Designing a minibinder against a complex I intermediate-associated protein 30 domain

This site asks a binder to meet two kinds of chemistry at once. Acidic side chains, which are costly to bury without a partner, lie among aromatic rings, prolines and glycines on a surface made mostly of loops. The target is the NADH:ubiquinone oxidoreductase intermediate-associated protein 30 domain-containing protein from Dothideomycetes incertae sedis. All structures and binding outcomes here are computed, not measured.

Target sequence: MVHFSTLALTTLLAATSLAAPTGTTGQPPNCQPRGPLRTITASYDRLPYNEDAPIPIGTLKGLKYDNFYLDRDDGFIKPSSGKQVAHSYDGSQRRLISVAKPGDAFDLKSLSLACVQGYPQNDCSVRIKGLAADGVTWMAKGVTFPKLNNTKPRFEMMKVEFDRNWKNLKSIEFEYAKIDGTGDYTGLEIDDLVYAKRDCN

Starting binder, 83 residues: SLEEHKARFRSLLERFKAEMAALNGAIAAGDSAGSRRHYREAKQLVRQMLAEFNEIRKDPAAGKEFGPLLNQANFEQKAVRFP

This is the structural model for those sequences.
């Protein structure tokens, strides 16, 4: 390829980029992530627990939690760290974790999870869906959480790691957590959500 | 004994069912103080059932019988939503 599309592409980009308002308005866009990525672990251990009511997680360390509530270790599932976890037992509502500020983005590194079932013991299929900051690119990961063993004193959470494609996200969603064989929805717990985040300036 | 633990578990389970009915009724009636009280009591009953279950499951057949009952109770009290 003698004279590649590089020059033509540059010419097209120059012709199409002239509409960018930043140079003519004098104001840069407010929400451009800058600086080094900051690694964050959400362990939920410092949130105020209340024995008298379910407490929504709300917003924590730059992420907004929808349909997640604070829970404390009560002997059923051993948290991956400390004594507190985020739980989402109502499978009829979206289980969504998203950037708290428009324009922010994060890279998902890992989390620990467990299914909590009230029906026959079987493995649990969890599907985790990521949505990129562009609002259209998405990715998904399926994992299997093994059935609870009622003959053991406790069950431990399973660590899930995400590859480098899980970056520049505006949200993750636990699309389902379902009992294999029956398809019944289960309760979901998560702990030690590890992500890298760059704030929108 | 195993049979004593089973009997206590069954009694706790009946109390739990009554407490959950009261909790759901209080929520529907907008009774905030009642909702908080019943929510706390339901959680305490599940903890007590777990303690009995830890003795019951020393017999594997009993563990298989009672484990689902405990797991269901735990799921129900943790799935409660306050408006």
């Amino acid at each position: 390829m003698v004279h590649f599309s590089t020059l033509a592409l540059t010419t097209l980009l120059a012709a199409t980029s002239l509409a960018a308002p930043t140079g003519t308005t004098g104001q840069p866009p407010n929400c451009q992530p800058r600086g080094p990525l900051r690694t964050i672990t959400a362990s939920y251990d410092r949130l105020p627990y209340n024995e008298d009511a379910p407490i929504p997680i709300g917003t924590l360390k730059g992420l907004k939690y929808d349909n997640f509530y604070l829970d404390r270790d009560d002997g059923f599932i051993k948290p991956s760290s400390g004594k507190q976890v985020a739980h989402s037992y109502d499978g009829s509502q979206r289980r969504l974790i998203s950037v708290a500020k428009p324009g922010d983005a994060f890279d998902l590194k890992s989390l620990s999870l467990a299914c909590v079932q009230g029906y026959p013991q079987n493995d649990c299929s969890v599907r985790i869906k990521g949505l990129a900051a562009d609002g259209v690119t998405w990715m998904a990961k399926g994992v299997t959480f093994p059935k609870l063993n009622n003959t053991k004193p406790r069950f431990e959470m399973m660590k899930v790691e995400f590859d480098r494609n899980w970056k520049n996200l505006k949200s993750i969603e636990f699309e389902y957590a379902k009992i294999d064989g029956t398809g019944d929805y289960t309760g979901l717990e998560i702990d030690d959500l590890v992500y890298a985040k760059r704030d929108c300036n | 004994s195993l049979e004593e633990h089973k009997a206590r578990f069954r009694s706790l389970l009946e109390r739990f069912k009554a407490e959950m009915a009261a909790l759901n009724g209080a929520i529907a009636a907008g009774d905030s103080a009642g909702s908080r009280r019943h929510y706390r009591e339901a959680k305490q009953l599940v903890r007590q059932m777990l303690a009995e279950f830890n003795e019951i499951r020393k017999d594997p057949a009993a563990g298989k019988e009672f484990g689902p009952l405990l797991n269901q109770a735990n799921f129900e009290q943790k799935a409660v939503r306050f408006p």

The binder begins with helix 2 against target E51, D52 and F76, helix 3 against target F76, Y89 and nearby acids, and its tail loop against target A53, P54 and D90. Each mutation is made in the binder, on the running best.

Round 1. Introducing R47F/R57Q is predicted to lower binding sharply. R47 forms a salt bridge with target E51, while R57 hydrogen-bonds to the backbone of target K152 and rests on P153. The variant has no reliable pose, so its contacts are unknown. Losing two positive charges may hurt at this acidic site, but the mutations cannot be separated.

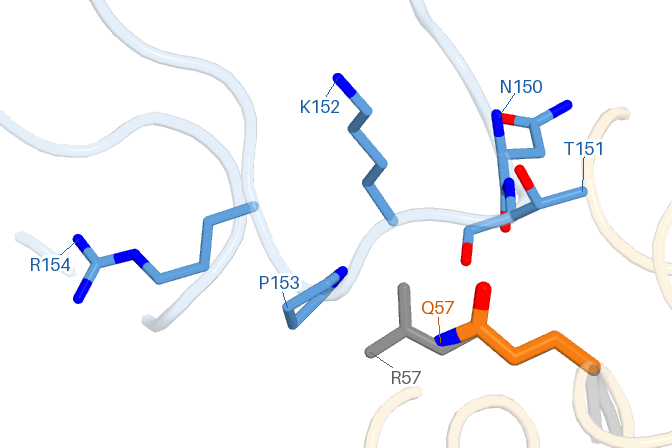
R57Q laid onto the earlier pose near target K152 and P153, with the old side chain gray, the new one orange and target residues blue. The close-ups each come from a single predicted structure, whose polar contacts are dashed; the discussion ignores those that don't recur across predictions.

Round 2. For F82H, the prediction is weaker binding. In the tail, F82 covers target A53 and P54, whereas histidine reaches only P54. Binder F75 also leaves target Y89. A smaller, more polar ring probably suits this nonpolar patch less well.

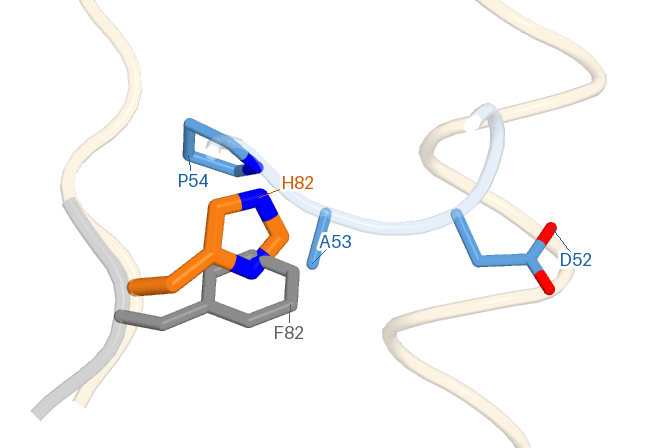
F82H beside target D52, A53 and P54.

Round 3. The R40K/F53L variant is modelled to associate less readily than the running best. On helix 2, lysine gives up the R40 salt bridge to target D52 and only grazes E51 and D52. Leucine loses the faint contact of F53 with target N150. Arginine's broader charged group may pair better here, although either mutation could be responsible.

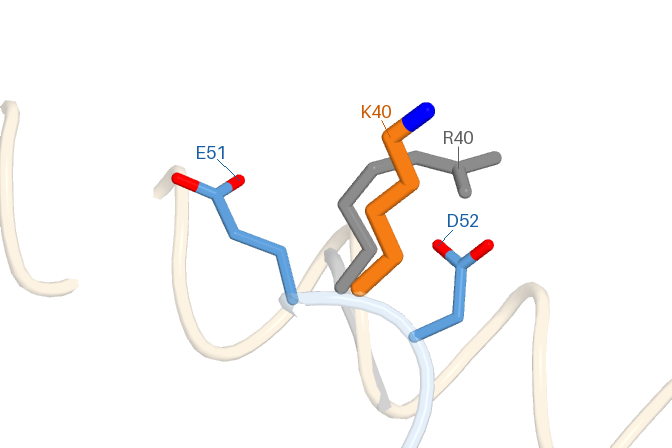
R40K near target E51 and D52.

Round 4. F53I/R81Y is computed to destabilize binding. I53 makes no lasting target contact, and in the tail Y81 trades a salt bridge with target D90 for packing against Y89. Binder V46 and L50 also lose target F76. The new aromatic contact apparently does not repay the combined losses.

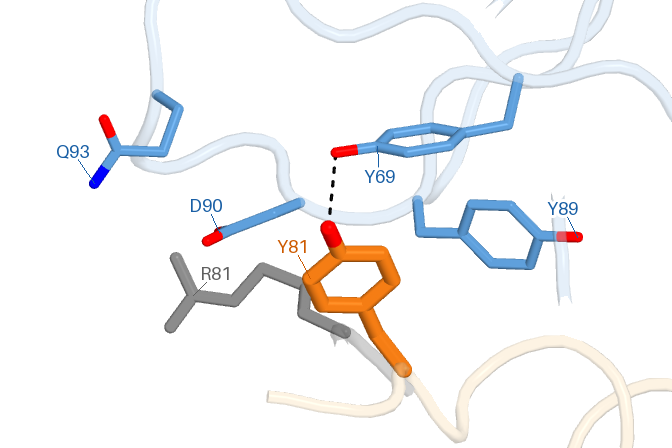
R81Y near target Y89 and D90.

Round 5. Introducing L50Y is expected to cut binding severely. L50, on helix 2, lies against target G75 and F76, and the variant cannot be placed with confidence. A plausible reason is that this spot is too tight for a long ring with a polar tip.

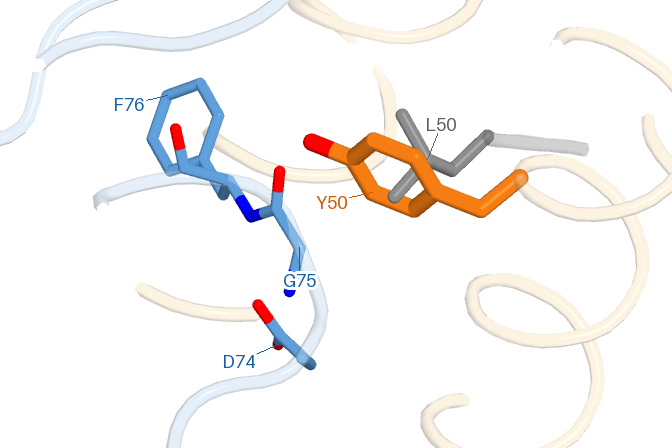
L50Y beside target D74, G75 and F76.

Round 6. With L70F, predicted binding is weakened relative to the running best. Both side chains reach target F76 from helix 3, but with phenylalanine present, binder V46 no longer does. The larger ring adds no partner and may disturb the shared packing around F76.

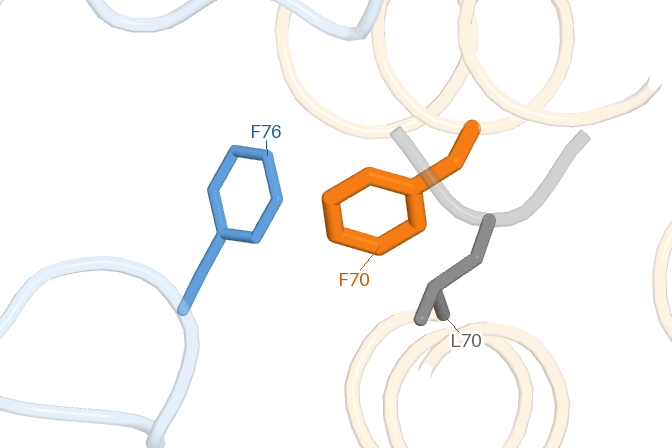
L70F against target F76.

Round 7. N54Y/Q72N/K78F is modelled to associate much less readily. Y54 replaces a glancing contact with target P153 by hydrogen bonds to the G75 and F76 backbone, and N72 loses a light touch on target G118 and Y119. F78 packs among target Y69, D71, H87 and Y89, but the K78 salt bridges to target D71, D74 and E189 are gone, and the binder shifts. Leaving those acids unpaired is a likely cost, though it is not tested alone.

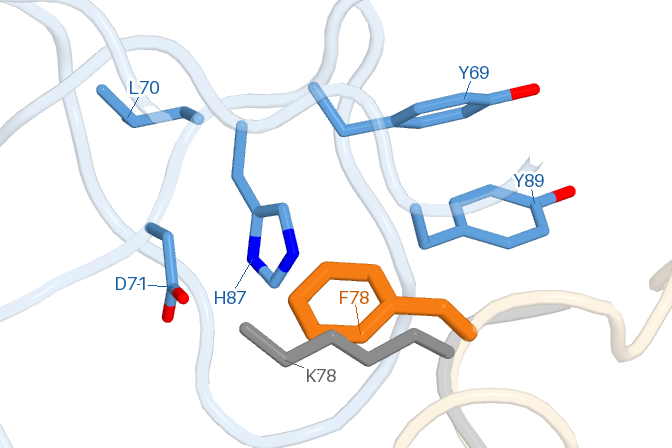
K78F near target Y69, D71, H87 and Y89, with the old binder laid onto the new pose.

Round 8. The computed verdict on R57S/A61D/Q72F is strongly destabilizing. None of the new side chains holds a steady target contact. Serine gives up the hold of R57 on target K152 and P153, and binder R47 loses its bridge to target E51. The more negative net charge may also count against the variant.

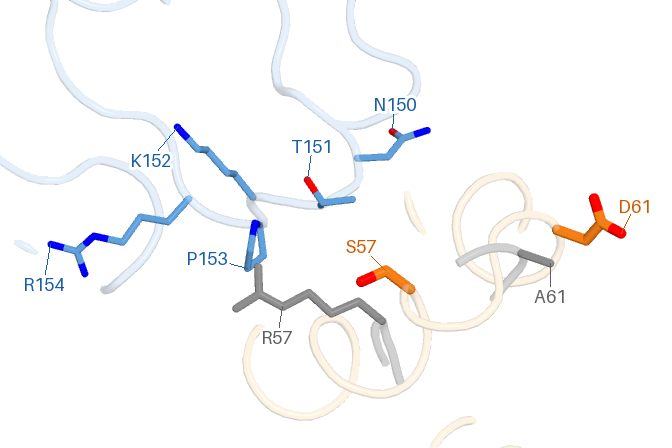
R57S and A61D, with target residues N150 through R154.

Round 9. Introducing G63E is predicted to raise binding. The helix 3 glycine only brushes target N150, while glutamate packs against target Y119. The gain may come from that contact or from a steadier helix, since glutamate favors helices more than glycine does. G63E is carried forward.

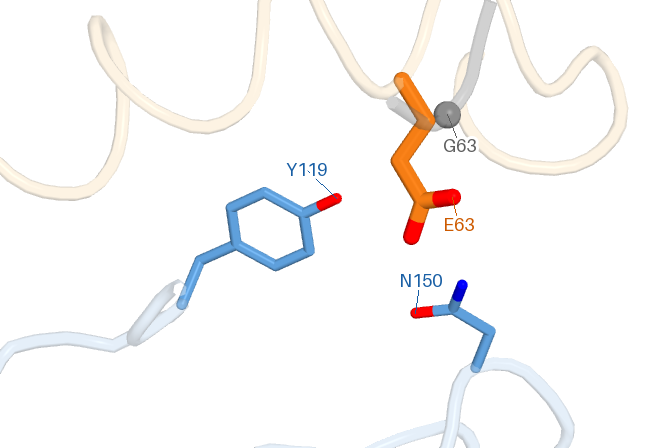
G63E near target Y119 and N150.

Round 10. For A42L, the prediction is weaker binding. Neither side chain at this helix 2 position keeps a target contact, so the contacts do not explain the result.

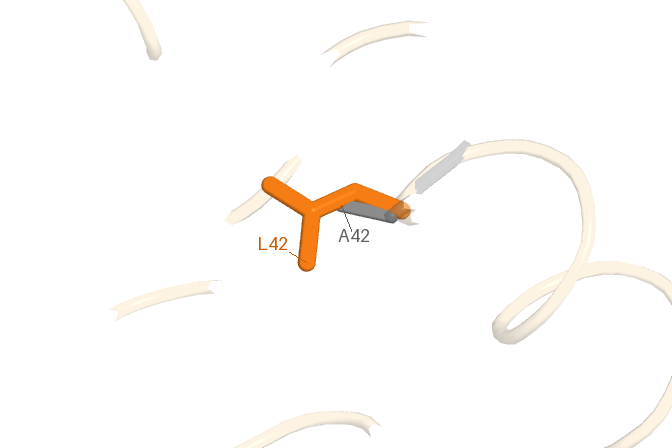
A42L, with no target residue close enough to be drawn.

Round 11. The N71I/Q77L variant is modelled to associate far less readily than the running best. On helix 3, N71 touches target Q117 and G118, but isoleucine keeps only G118, and position 77 stays out of contact. The binder shifts, with F75 and K78 leaving target Y89 and L50 leaving target F76. The loss of packing on both rings may explain the drop.

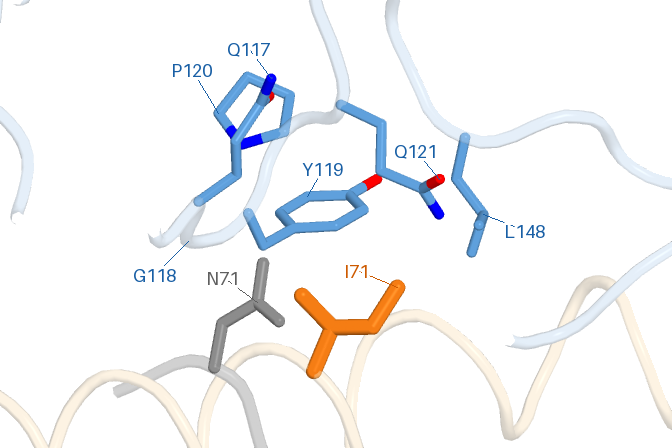
N71I near target Q117, G118 and Y119.

Round 12. N54M/N74F is computed to be strongly destabilizing for binding. M54 firms up the contact with target P153, and F74 adds target D74 and V116 to the F76 contact that asparagine makes. Meanwhile binder V46 loses target F76, and binder F75 loses target Y89. A ring pressed against an aspartate may be unfavorable, and the added bulk may displace neighbors.

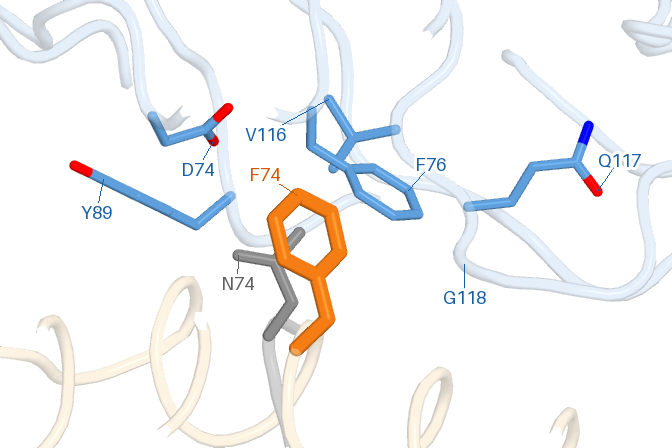
N74F among target D74, F76 and V116.

Round 13. Introducing R40L/N74H/K78R is expected to lower binding greatly. It alters the R40 bridge to target D52, the N74 contact with target F76 and the K78 bridges to three target acids. No dependable pose emerges, so the loss cannot be assigned, but keeping a positive charge at 78 is not enough in this combination.

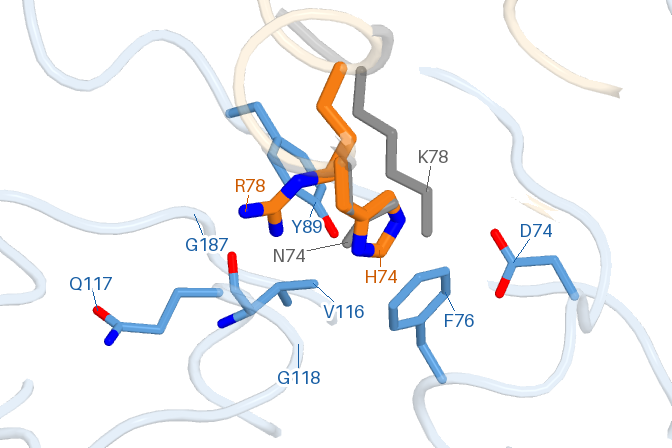
K78R and N74H laid onto the earlier pose near target D74, F76 and Y89.

Round 14. With N71I/Q77L/A79R, predicted binding improves on the running best. On helix 3, A79 only skims target Y89, whereas arginine hydrogen-bonds to the backbone of target Y185. The pose shifts: I71 leaves target Q117 to pack on G118, N150 and P153, L77 grazes target Y89, and binder Y39 hydrogen-bonds to that tyrosine. Only A79R separates this variant from round 11, so it makes the difference in this background, perhaps by anchoring a pose that suits I71. All three mutations are carried forward.

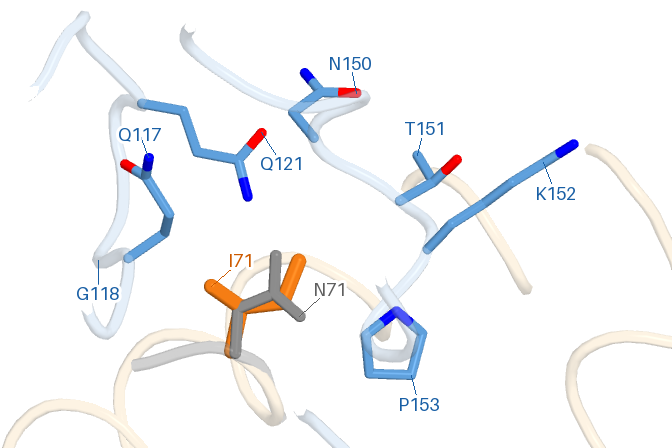
N71I near target G118, N150 and P153, with the old binder laid onto the new pose.

Round 15. The K43E/F82W variant is modelled to associate more readily than the running best. W82 keeps the phenylalanine's contacts with target P54 and Y89 and adds Y69. On helix 2, E43 retains the hydrogen bond to target Y49, but loses the lysine's bonds to target E51 and sits near the like charge of target D71. Broader aromatic packing is the likelier benefit, consistent with the smaller histidine's result in round 2, although neither mutation is isolated. Both are kept.

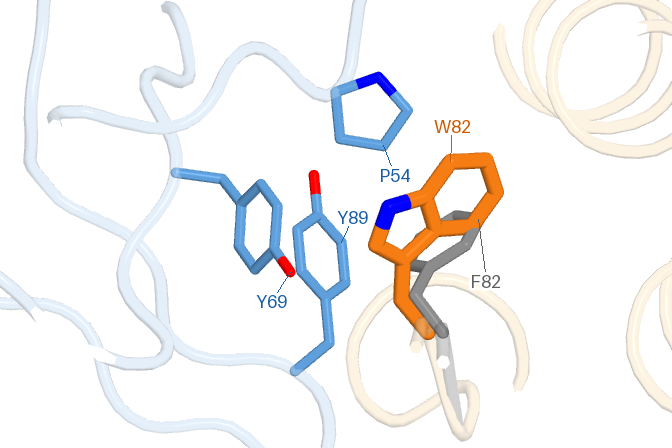
F82W against target P54, Y69 and Y89.

The best design overall carries K43E/G63E/N71I/Q77L/A79R/F82W. It is predicted to bind far better than the starting binder, with a confidently modelled interface.

Final sequence: SLEEHKARFRSLLERFKAEMAALNGAIAAGDSAGSRRHYREAEQLVRQMLAEFNEIRKDPAAEKEFGPLLIQANFELKRVRWP

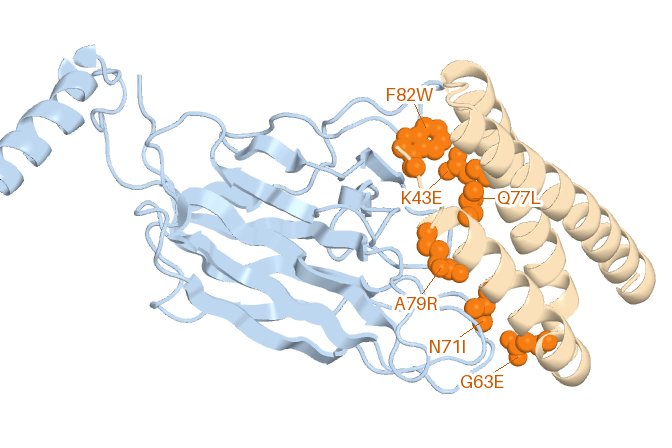
The final complex, with the target pale blue, the binder pale orange and side chains that differ from the start as orange spheres.

The predictions favor compact side chains around target G75 and F76, supplied by binder V46, L50, L70 and N74. Aromatic replacements at 50 and 70 fare worse, as do both combinations that put a ring at 74. Large rings are favored at target P54 and Y89, where binder Y39 and W82 pack. Binder I71 and F75 provide nonpolar cover for the target loops around G118 and P153.

Among polar positions, the predictions favor keeping K78 paired with target D71 and D74, and arginine at 40 and 81, beside target E51 and D90, although these are only changed in combinations. Arginine at 79, near target Y185 and T186, should accompany I71 and L77. Glutamate is favored over glycine at 63, even though its Y119 contact does not persist in the final model. Two like-charge approaches remain, binder E43 to target D71 and binder R47 to target R72, and neither should be assumed helpful. Avoid trading salt bridges for bulk, and avoid added contacts that cost existing packing on target F76 or Y89.